Designing a minibinder against a Eubacteriales sigma factor

How does a small protein hold a helical surface where acidic side chains lie beside greasy and aromatic ones? Nonpolar groups gain from being covered, while charged groups give up water at a cost unless they find a partner. That is the problem posed by this site on a sigma factor from Eubacteriales, possibly one domain of the full protein. All structures and outcomes here come from computation, and none from a laboratory measurement.

Target sequence: MGYSQSALVEGIKNKDVLAYEYMINKYTKTIYCLAYNILCQSLNREDIEECVSDVFLDAWVKINDFDQEKGNFRTWLLILTKCKALIYKRKKVLQMLLLSKD

Starting binder, 94 residues: NEESEESAEARKIYRAMRKAFVELMKKTGDPRKAVRLLAKKFGLSDDAAERLAKISERMWRQSSPSGDDEAIHFLLLRFSYFLRFFIRANLALQ

Predicted starting complex, target first:
């Protein structure tokens, strides 16, 4: 079975390993698909996978920024995903520009 | 770059662990054995290795027994993401 949103958020705040496992199991496909849609023309599969890993770590680090009264956790994760994906995209563009200057 | 990238070395370790886990799963077909070999390669304590082995097996058992390639791919991704978290959380307890 699963966590309610409030139980999941509290588990992540308390560094509960089972809550983190649940988040990964529940959201990996959703987050990966969004990151893939943003990055697939720019980055290879391994870079997209790493971007998703950063999203999960960001959620853990930034969980105290999430306000349950103002939004839902899934939407918050998608926002984190979009932000991280755009950072990865900008890093790739900069890397390509630096190589072309040589 | 002004990135506080103490994680640059950690990222290299994560990438190496992810690659090794996938290769060990291909060789062994056994998530507990793969994690134990991974743990030896990367110097994890016996307690950390056993905790990870249980988690890898639980994630594997939740996959379809007939397993299509997509389901297997997402299983390996989920474990690799958990591995990154687990190692960091375990080191934080030190």
């Amino acid at each position: 079975m699963g966590y309610s949103q409030s139980a999941l958020v509290e588990g992540i705040k308390n560094k509960d390993v089972l809550a983190y496992e649940y988040m990964i199991n529940k959201y990996t496909k959703t987050i990966y698909c969004l990151a893939y849609n943003i990055l697939c023309q720019s980055l290879n599969r391994e870079d997209i996978e790493e971007c998703v890993s950063d999203v999960f770590l960001d959620a853990w680090v930034k969980i105290n920024d999430f306000d349950q009264e103002k939004g839902n956790f899934r939407t918050w994760l998608l926002i984190l995903t979009k932000c991280k994906a755009l950072i990865y995209k900008r890093k790739k563009v900069l890397q390509m520009l630096l190589l072309s200057k040589d | 770059n002004e990135e506080s990238e103490e994680s640059a070395e950690a990222r290299k370790i994560y990438r190496a662990m992810r690659k090794a886990f996938v290769e060990l799963m291909k060789k062994t077909g056994d998530p507990r054995k793969a994690v134990r070999l991974l743990a030896k390669k990367f110097g994890l304590s016996d307690d950390a290795a056993e905790r990870l082995a249980k988690i890898s097996e639980r994630m594997w058992r939740q996959s379809s027994p007939s397993g299509d390639d997509e389901a297997i791919h997402f299983l390996l991704l989920r474990f690799s993401y958990f591995l990154r978290f687990f190692i960091r959380a375990n080191l934080a307890l030190q």

In the starting model, the binder's helix 4 lies along the target, with Tyr81, Phe82 and Phe85 against a largely nonpolar patch and Arg84 beside the target's Asp54. Helix 1 brings Arg11 and Arg15 to the target's Glu50, and helix 3 brings Arg58 to its Glu21. Each step changes the binder and is compared with the reference, the best design up to that point.

1. Does Arg15→His/Tyr81→Gln/Arg84→Phe/Phe85→Leu weaken or strengthen the predicted grip on the target? It weakens it greatly, and the reference stays. Arg15 and Arg84 formed salt bridges with the target's Glu50 and Asp54, while the two aromatic rings covered target residues including Ile24, Phe56 and Trp60. The variant cannot be placed reliably. Charge pairing and nonpolar bulk are removed together, so no single change can be blamed.

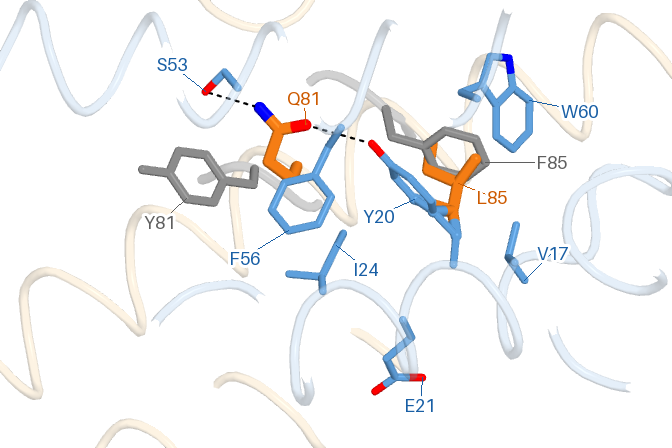
Tyr81→Gln and Phe85→Leu near the target's Tyr20, Ile24, Phe56 and Trp60, with old side chains gray, new ones orange and target residues blue. Throughout, dashed lines are the polar contacts of just the one model drawn; the text counts only contacts that most of the models share.

2. True or false: Arg84→Met lowers the predicted affinity. True, and sharply, so it is discarded. On helix 4, arginine hydrogen-bonded to the target's Ser53, rested against Ser53 and Leu57, and paired with Asp54. With methionine, no dependable binding arrangement emerges. Methionine is also long and flexible but has no charged tip, suggesting that the polar interactions matter here.

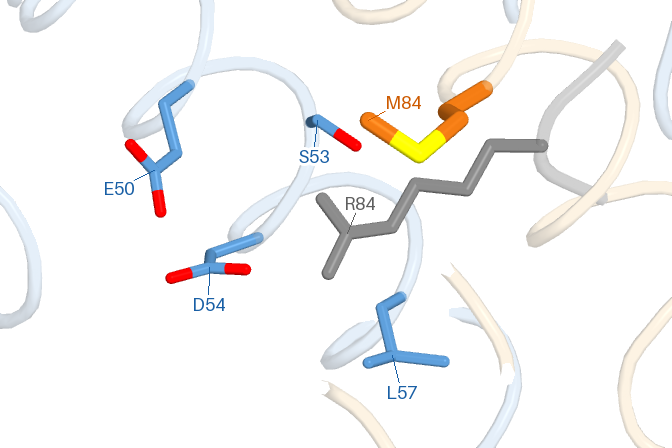
Arg84→Met beside the target's Glu50, Ser53, Asp54 and Leu57.

3. Would you expect Tyr14→Trp to help the binder engage the target? Yes, the predicted gain is large, and this becomes the reference. From helix 1, tyrosine only grazed the target's Ser53, whereas tryptophan lies against both Glu50 and Ser53. The broader ring probably fills space left open before. That apparently outweighs a few contacts lost elsewhere, including the salt bridge from binder Glu70 to target Lys29.

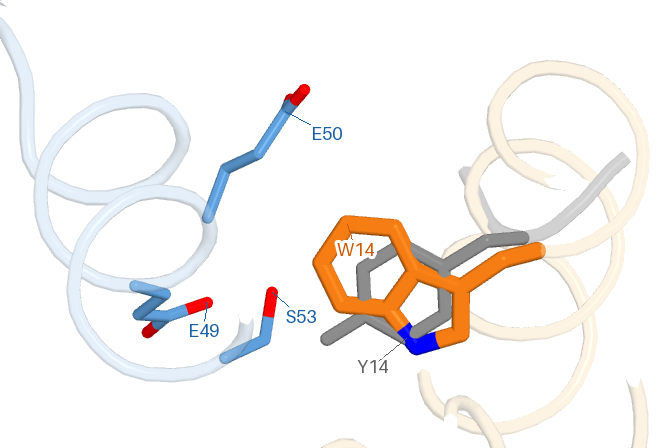
Tyr14→Trp beside the target's Glu49, Glu50 and Ser53.

4. Does Arg15→Tyr make this a weaker binder in the model? Yes, much weaker, and it is dropped. Arg15, next to the new tryptophan, formed a salt bridge with the target's Glu50; the tyrosine variant has no trustworthy placement. A neutral ring seems a poor substitute for a positive charge facing this acidic stretch.

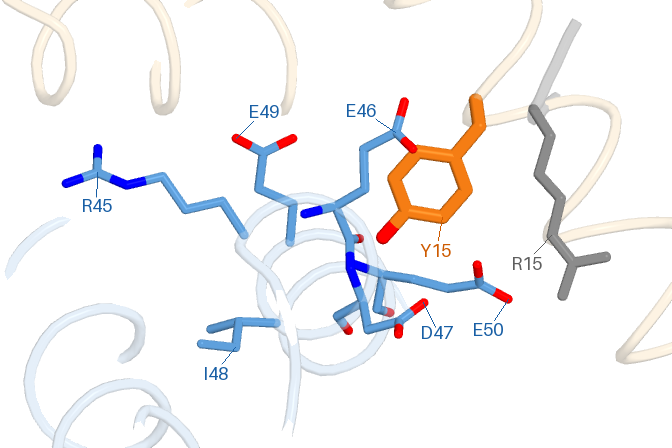
Arg15→Tyr, laid onto the earlier design's pose, near the target's Glu46, Asp47, Glu49 and Glu50.

5. Is predicted binding impaired by Arg15→His/Phe74→Lys/Leu77→Lys/Arg84→Asn? Yes, severely, and the reference stands. The arginines paired with the target's Glu50 and Asp54, while Phe74 and Leu77 on helix 4 together covered its Thr28, Lys29, Tyr32 and Glu49. The model now finds no convincing complex. Lost salt bridges and new lysines near the target's Lys29 could both contribute, but their effects cannot be separated.

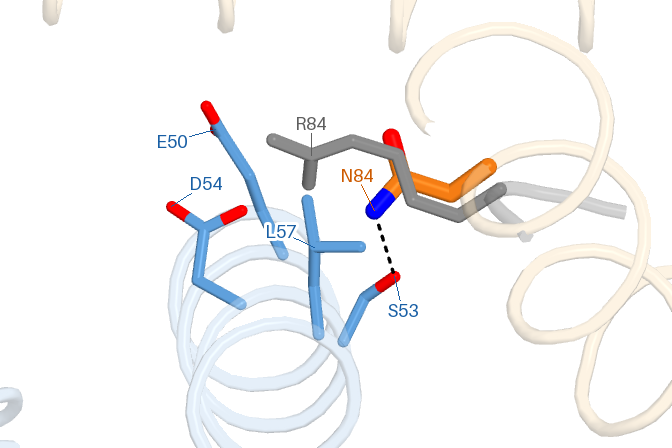
Arg84→Asn beside the target's Glu50, Ser53, Asp54 and Leu57.

6. Does Phe85→Tyr loosen or tighten the modelled hold? It loosens it, so phenylalanine stays. This helix 4 ring sat against the target's Val17, Tyr20 and Trp60, but tyrosine keeps no consistent contact. The only addition is a hydroxyl, which may be too polar or too bulky for that nonpolar spot.

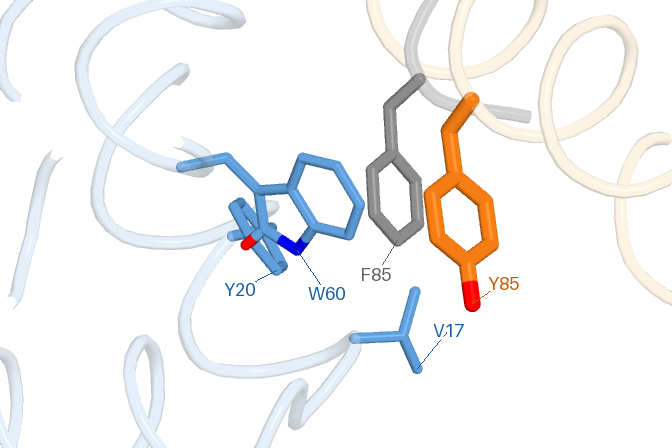
Phe85→Tyr near the target's Val17, Tyr20 and Trp60.

7. True or false: Met59→Asn reduces predicted binding. True, by a wide margin, and it is not kept. From helix 3, methionine lightly brushed the target's Glu21, Ile24 and Asn25; asparagine brushes only Asn25. Binder Phe82 leaves the target's Val17, while Glu70 and His73 gain contacts. These shifts hardly explain so large a loss. Asparagine, a poor helix former, may unsettle the binder itself.

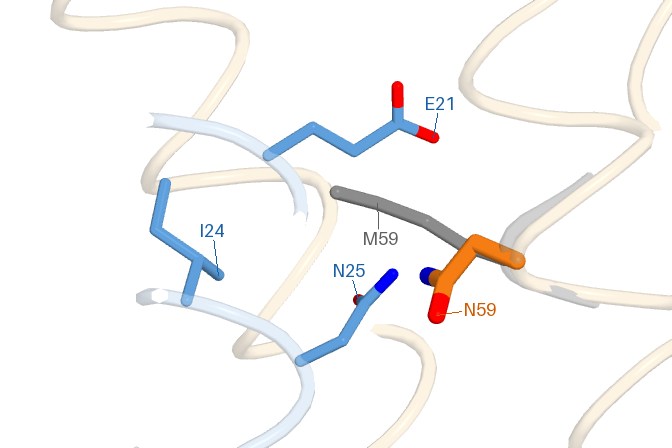
Met59→Asn near the target's Glu21, Ile24 and Asn25.

8. Should Arg18→Ser/Gln62→Ala/Arg84→Lys/Phe85→Trp help the binder engage? No, it is predicted to hinder engagement greatly and is set aside. Arg18 skirted the target's acidic stretch, Gln62 hydrogen-bonded to its Asn25, Arg84 paired with its Asp54, and Phe85 met its Val17, Tyr20 and Trp60. No reliable arrangement survives. Lysine keeps the charge at position 84, but with three accompanying changes, its adequacy remains unknown.

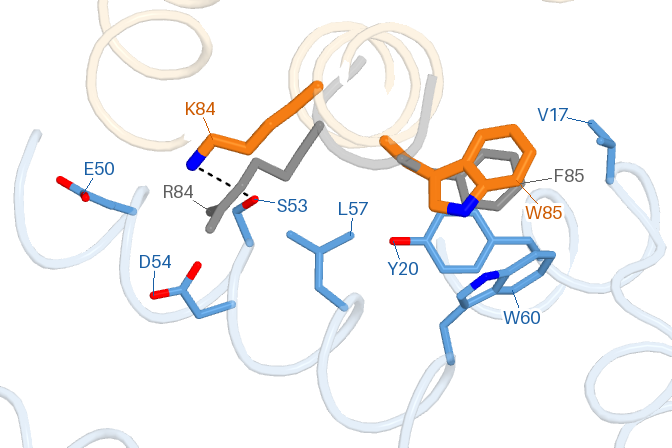
Arg84→Lys and Phe85→Trp near the target's Tyr20, Ser53, Asp54, Leu57 and Trp60.

9. Does Arg11→His weaken the computed binding? Yes, and the reference is retained. From helix 1, arginine formed salt bridges with the target's Glu50 and Asp54 and a hydrogen bond with its Tyr88. Histidine touches and hydrogen-bonds to Glu50 alone. Shorter and mostly uncharged, it probably cannot serve both carboxylates.

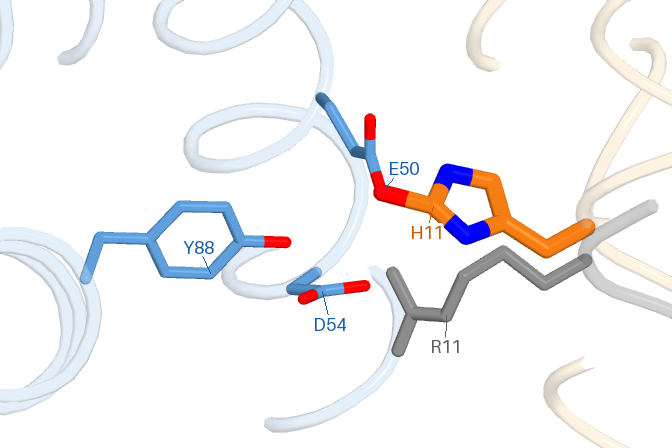
Arg11→His beside the target's Glu50, Asp54 and Tyr88.

10. Is modelled binding impaired by Arg58→Met? Yes, so arginine remains. Its salt bridge from helix 3 to the target's Glu21 gives way to faint contact with Leu18 and Glu21. Binder Met59 settles against Glu21, while Leu77 loses the target's Tyr32. Nonpolar contact with the glutamate apparently cannot replace a charged partner.

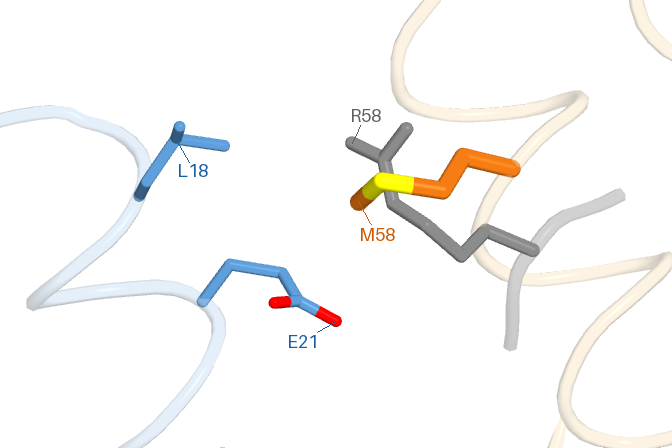
Arg58→Met near the target's Leu18 and Glu21.

11. Does Arg18→His weaken or strengthen the predicted grip? It weakens it and goes no further. Arginine on helix 1 only skimmed the target's Glu46, Glu49 and Glu50, and histidine skims just Glu49. Neighboring contacts shift: binder Arg15 gains a salt bridge to target Asp47, but Arg11 loses its bridge to Asp54. Positive charge near this acidic cluster may help even without close pairing.

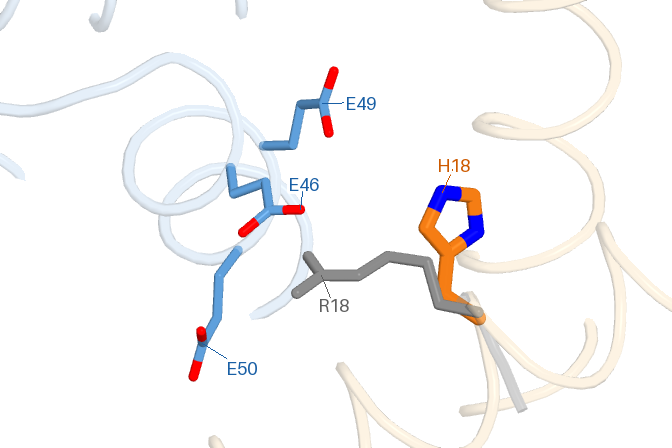
Arg18→His near the target's Glu46, Glu49 and Glu50.

12. True or false: Arg11→His/Trp14→Glu/Arg78→Leu/Arg88→Phe gives a weaker predicted binder. True, far weaker, and the reference holds. Arg11 and Trp14 both met the target's Glu50, Arg78 lay along its Ile24, Asn25 and Thr28, and Arg88 just reached its Leu57. The variant's position is too uncertain to read contacts. Removing three arginines and adding a glutamate plausibly disfavors an acidic partner, though the individual shares are unknown.

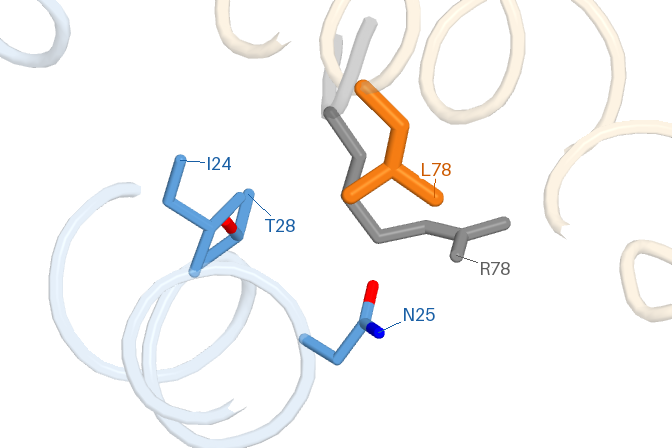
Arg78→Leu beside the target's Ile24, Asn25 and Thr28.

13. Would you expect Tyr81→Ile to aid engagement? Yes, the prediction improves, making this the reference. Tyrosine, in the middle of helix 4, touched the target's Ile24, Thr28, Glu49, Val52, Ser53 and Phe56. Isoleucine keeps Ile24, Ser53 and Phe56. Elsewhere, binder Glu70 regains target Lys29 and His73 meets Tyr32 and Arg45, though Arg11 and Phe74 lose some packing. A compact nonpolar group may let the helix seat better despite touching less.

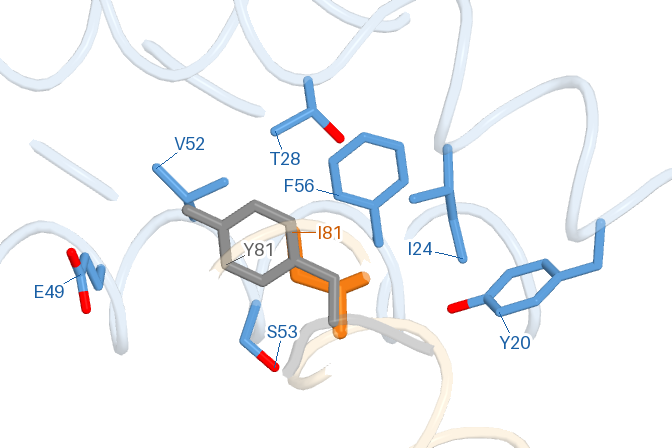
Tyr81→Ile among the target's Ile24, Thr28, Glu49, Val52, Ser53 and Phe56.

14. Does Glu5→Pro/Gln62→Ala/Phe74→Trp/Arg78→Lys make the binder weaker in the model? No, stronger, and all four changes enter the reference. Trp74 adds the target's Thr28 to the Lys29 and Tyr32 that phenylalanine covered. Lys78 still lies along the target's Ile24, Asn25 and Thr28, although positions 62 and 78 both lose hydrogen bonds to Asn25. Position 5 makes no lasting contact either way. The larger ring is a plausible contributor, but it is not tested alone.

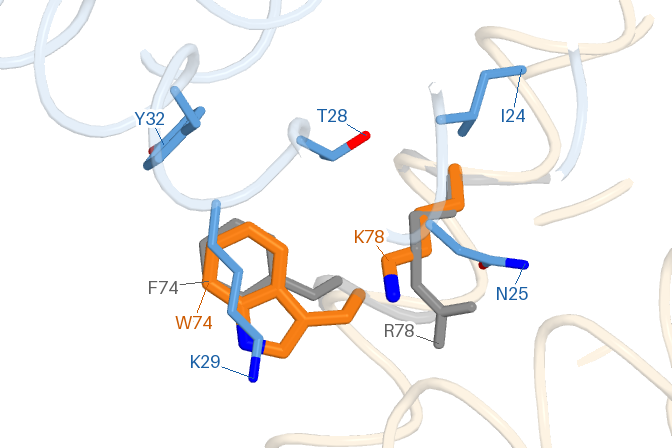
Arg78→Lys and Phe74→Trp beside the target's Ile24, Asn25, Thr28, Lys29 and Tyr32.

15. Is predicted binding impaired by His73→Ser? No, it is about the same, and the reference keeps histidine. By now this helix 4 residue only grazes the target's Arg45 and Glu49, and serine grazes Arg45. There seems to be little to lose at this edge.

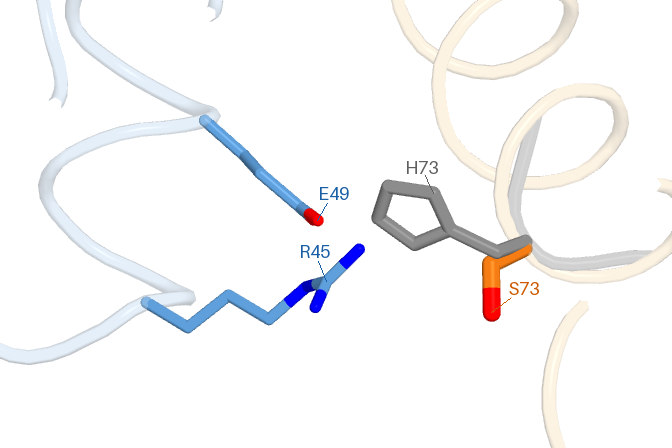
His73→Ser near the target's Arg45 and Glu49.

16. Does Arg61→Glu weaken or strengthen the computed grip? Neither; it is essentially unchanged, and the change is not adopted. Neither side chain maintains contact with the target from this helix 3 position. Distance from the interface probably explains why even a charge reversal is tolerated.

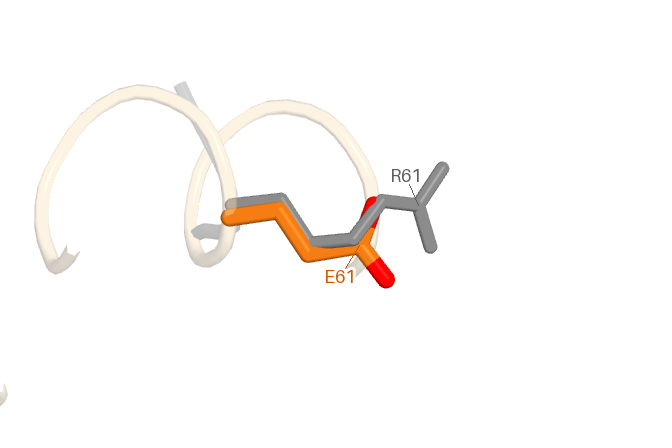
Arg61→Glu, with no target residue close enough to be drawn.

17. True or false: Trp14→Tyr/Arg15→Leu/Ser56→Met/Phe85→Leu lowers the expected affinity. True, greatly, and the reference is unaltered. Tyr14 gives up tryptophan's packing on the target's Glu50 and only brushes Ser53, while Leu15 forfeits the salt bridge to Glu50. Leu85 keeps the target's Tyr20 and Trp60 but misses Val17, and position 56 stays out of steady contact. The helix 1 losses agree with steps 3 and 4, though none is isolated here.

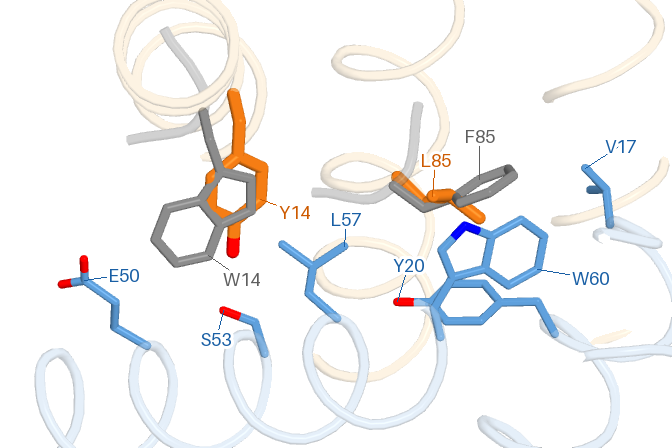
Phe85→Leu and Trp14→Tyr near the target's Val17, Tyr20, Glu50, Ser53 and Trp60.

18. Would you expect Ile55→Lys to help the binder engage? No, the model predicts a large loss, so isoleucine stays. It rested against the target's Glu21 from helix 3, and lysine forms a salt bridge there instead. However, binder Arg58 loses its own bridge to Glu21, Met59 and Ile81 lose packing, and Arg11 comes near the target's like-charged Lys91. The new pair appears merely to replace an existing one while disturbing the fit.

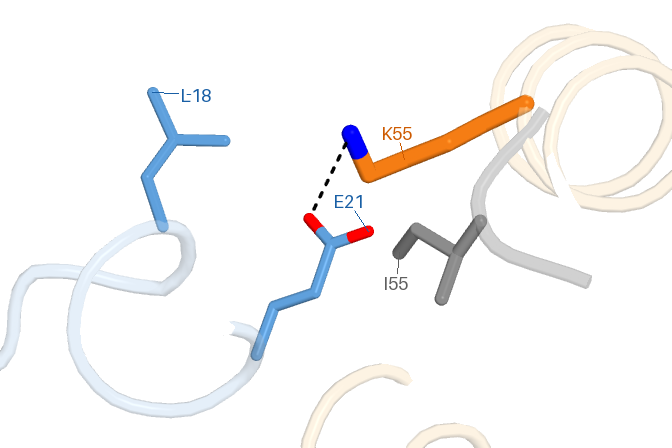
Ile55→Lys near the target's Leu18 and Glu21.

The best design overall comes from step 14 and carries Glu5→Pro/Tyr14→Trp/Gln62→Ala/Phe74→Trp/Arg78→Lys/Tyr81→Ile. It is predicted to bind far better than the starting design, with a confidently modelled interface.

Final binder: NEESPESAEARKIWRAMRKAFVELMKKTGDPRKAVRLLAKKFGLSDDAAERLAKISERMWRASSPSGDDEAIHWLLLKFSIFLRFFIRANLALQ

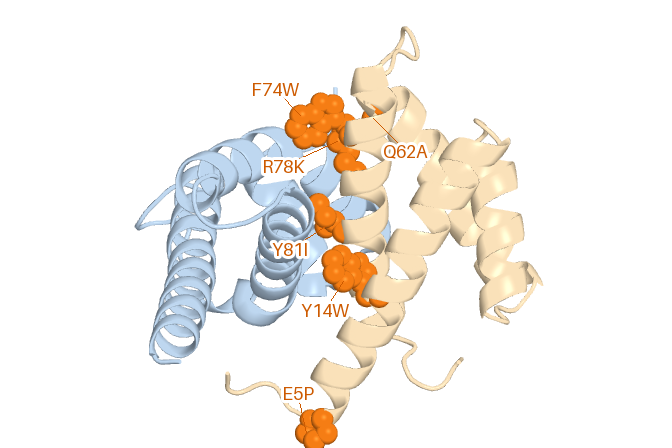
The final complex, with the target pale blue, the binder pale orange and side chains that differ from the start as orange spheres.

What does this target want from a binder? The predictions favor positive charge facing its carboxylates: arginines at binder positions 11, 15 and 84 for the target's Glu50 and Asp54, at 18 near Glu46, and at 58 for Glu21. Among these charges, they favor a broad tryptophan at 14 over the target's Glu50 and Ser53.

Along helix 4, the favored surface is largely nonpolar. Isoleucine at 81 meets the target's Ile24 and Phe56, and phenylalanine at 85 meets Val17, Tyr20 and Trp60. Leu77 and Phe82 extend this surface, as do Trp74 and the long chain of Lys78, though none of these four is tested alone. On helix 3, Ile55 and Met59 are preferred to the polar replacements tried.

The predictions argue against neutralizing the interface arginines, adding a hydroxyl at 85, or introducing a lysine at 55 to compete for an already paired glutamate. Binder positions 61 and 73 appear to leave room for variation.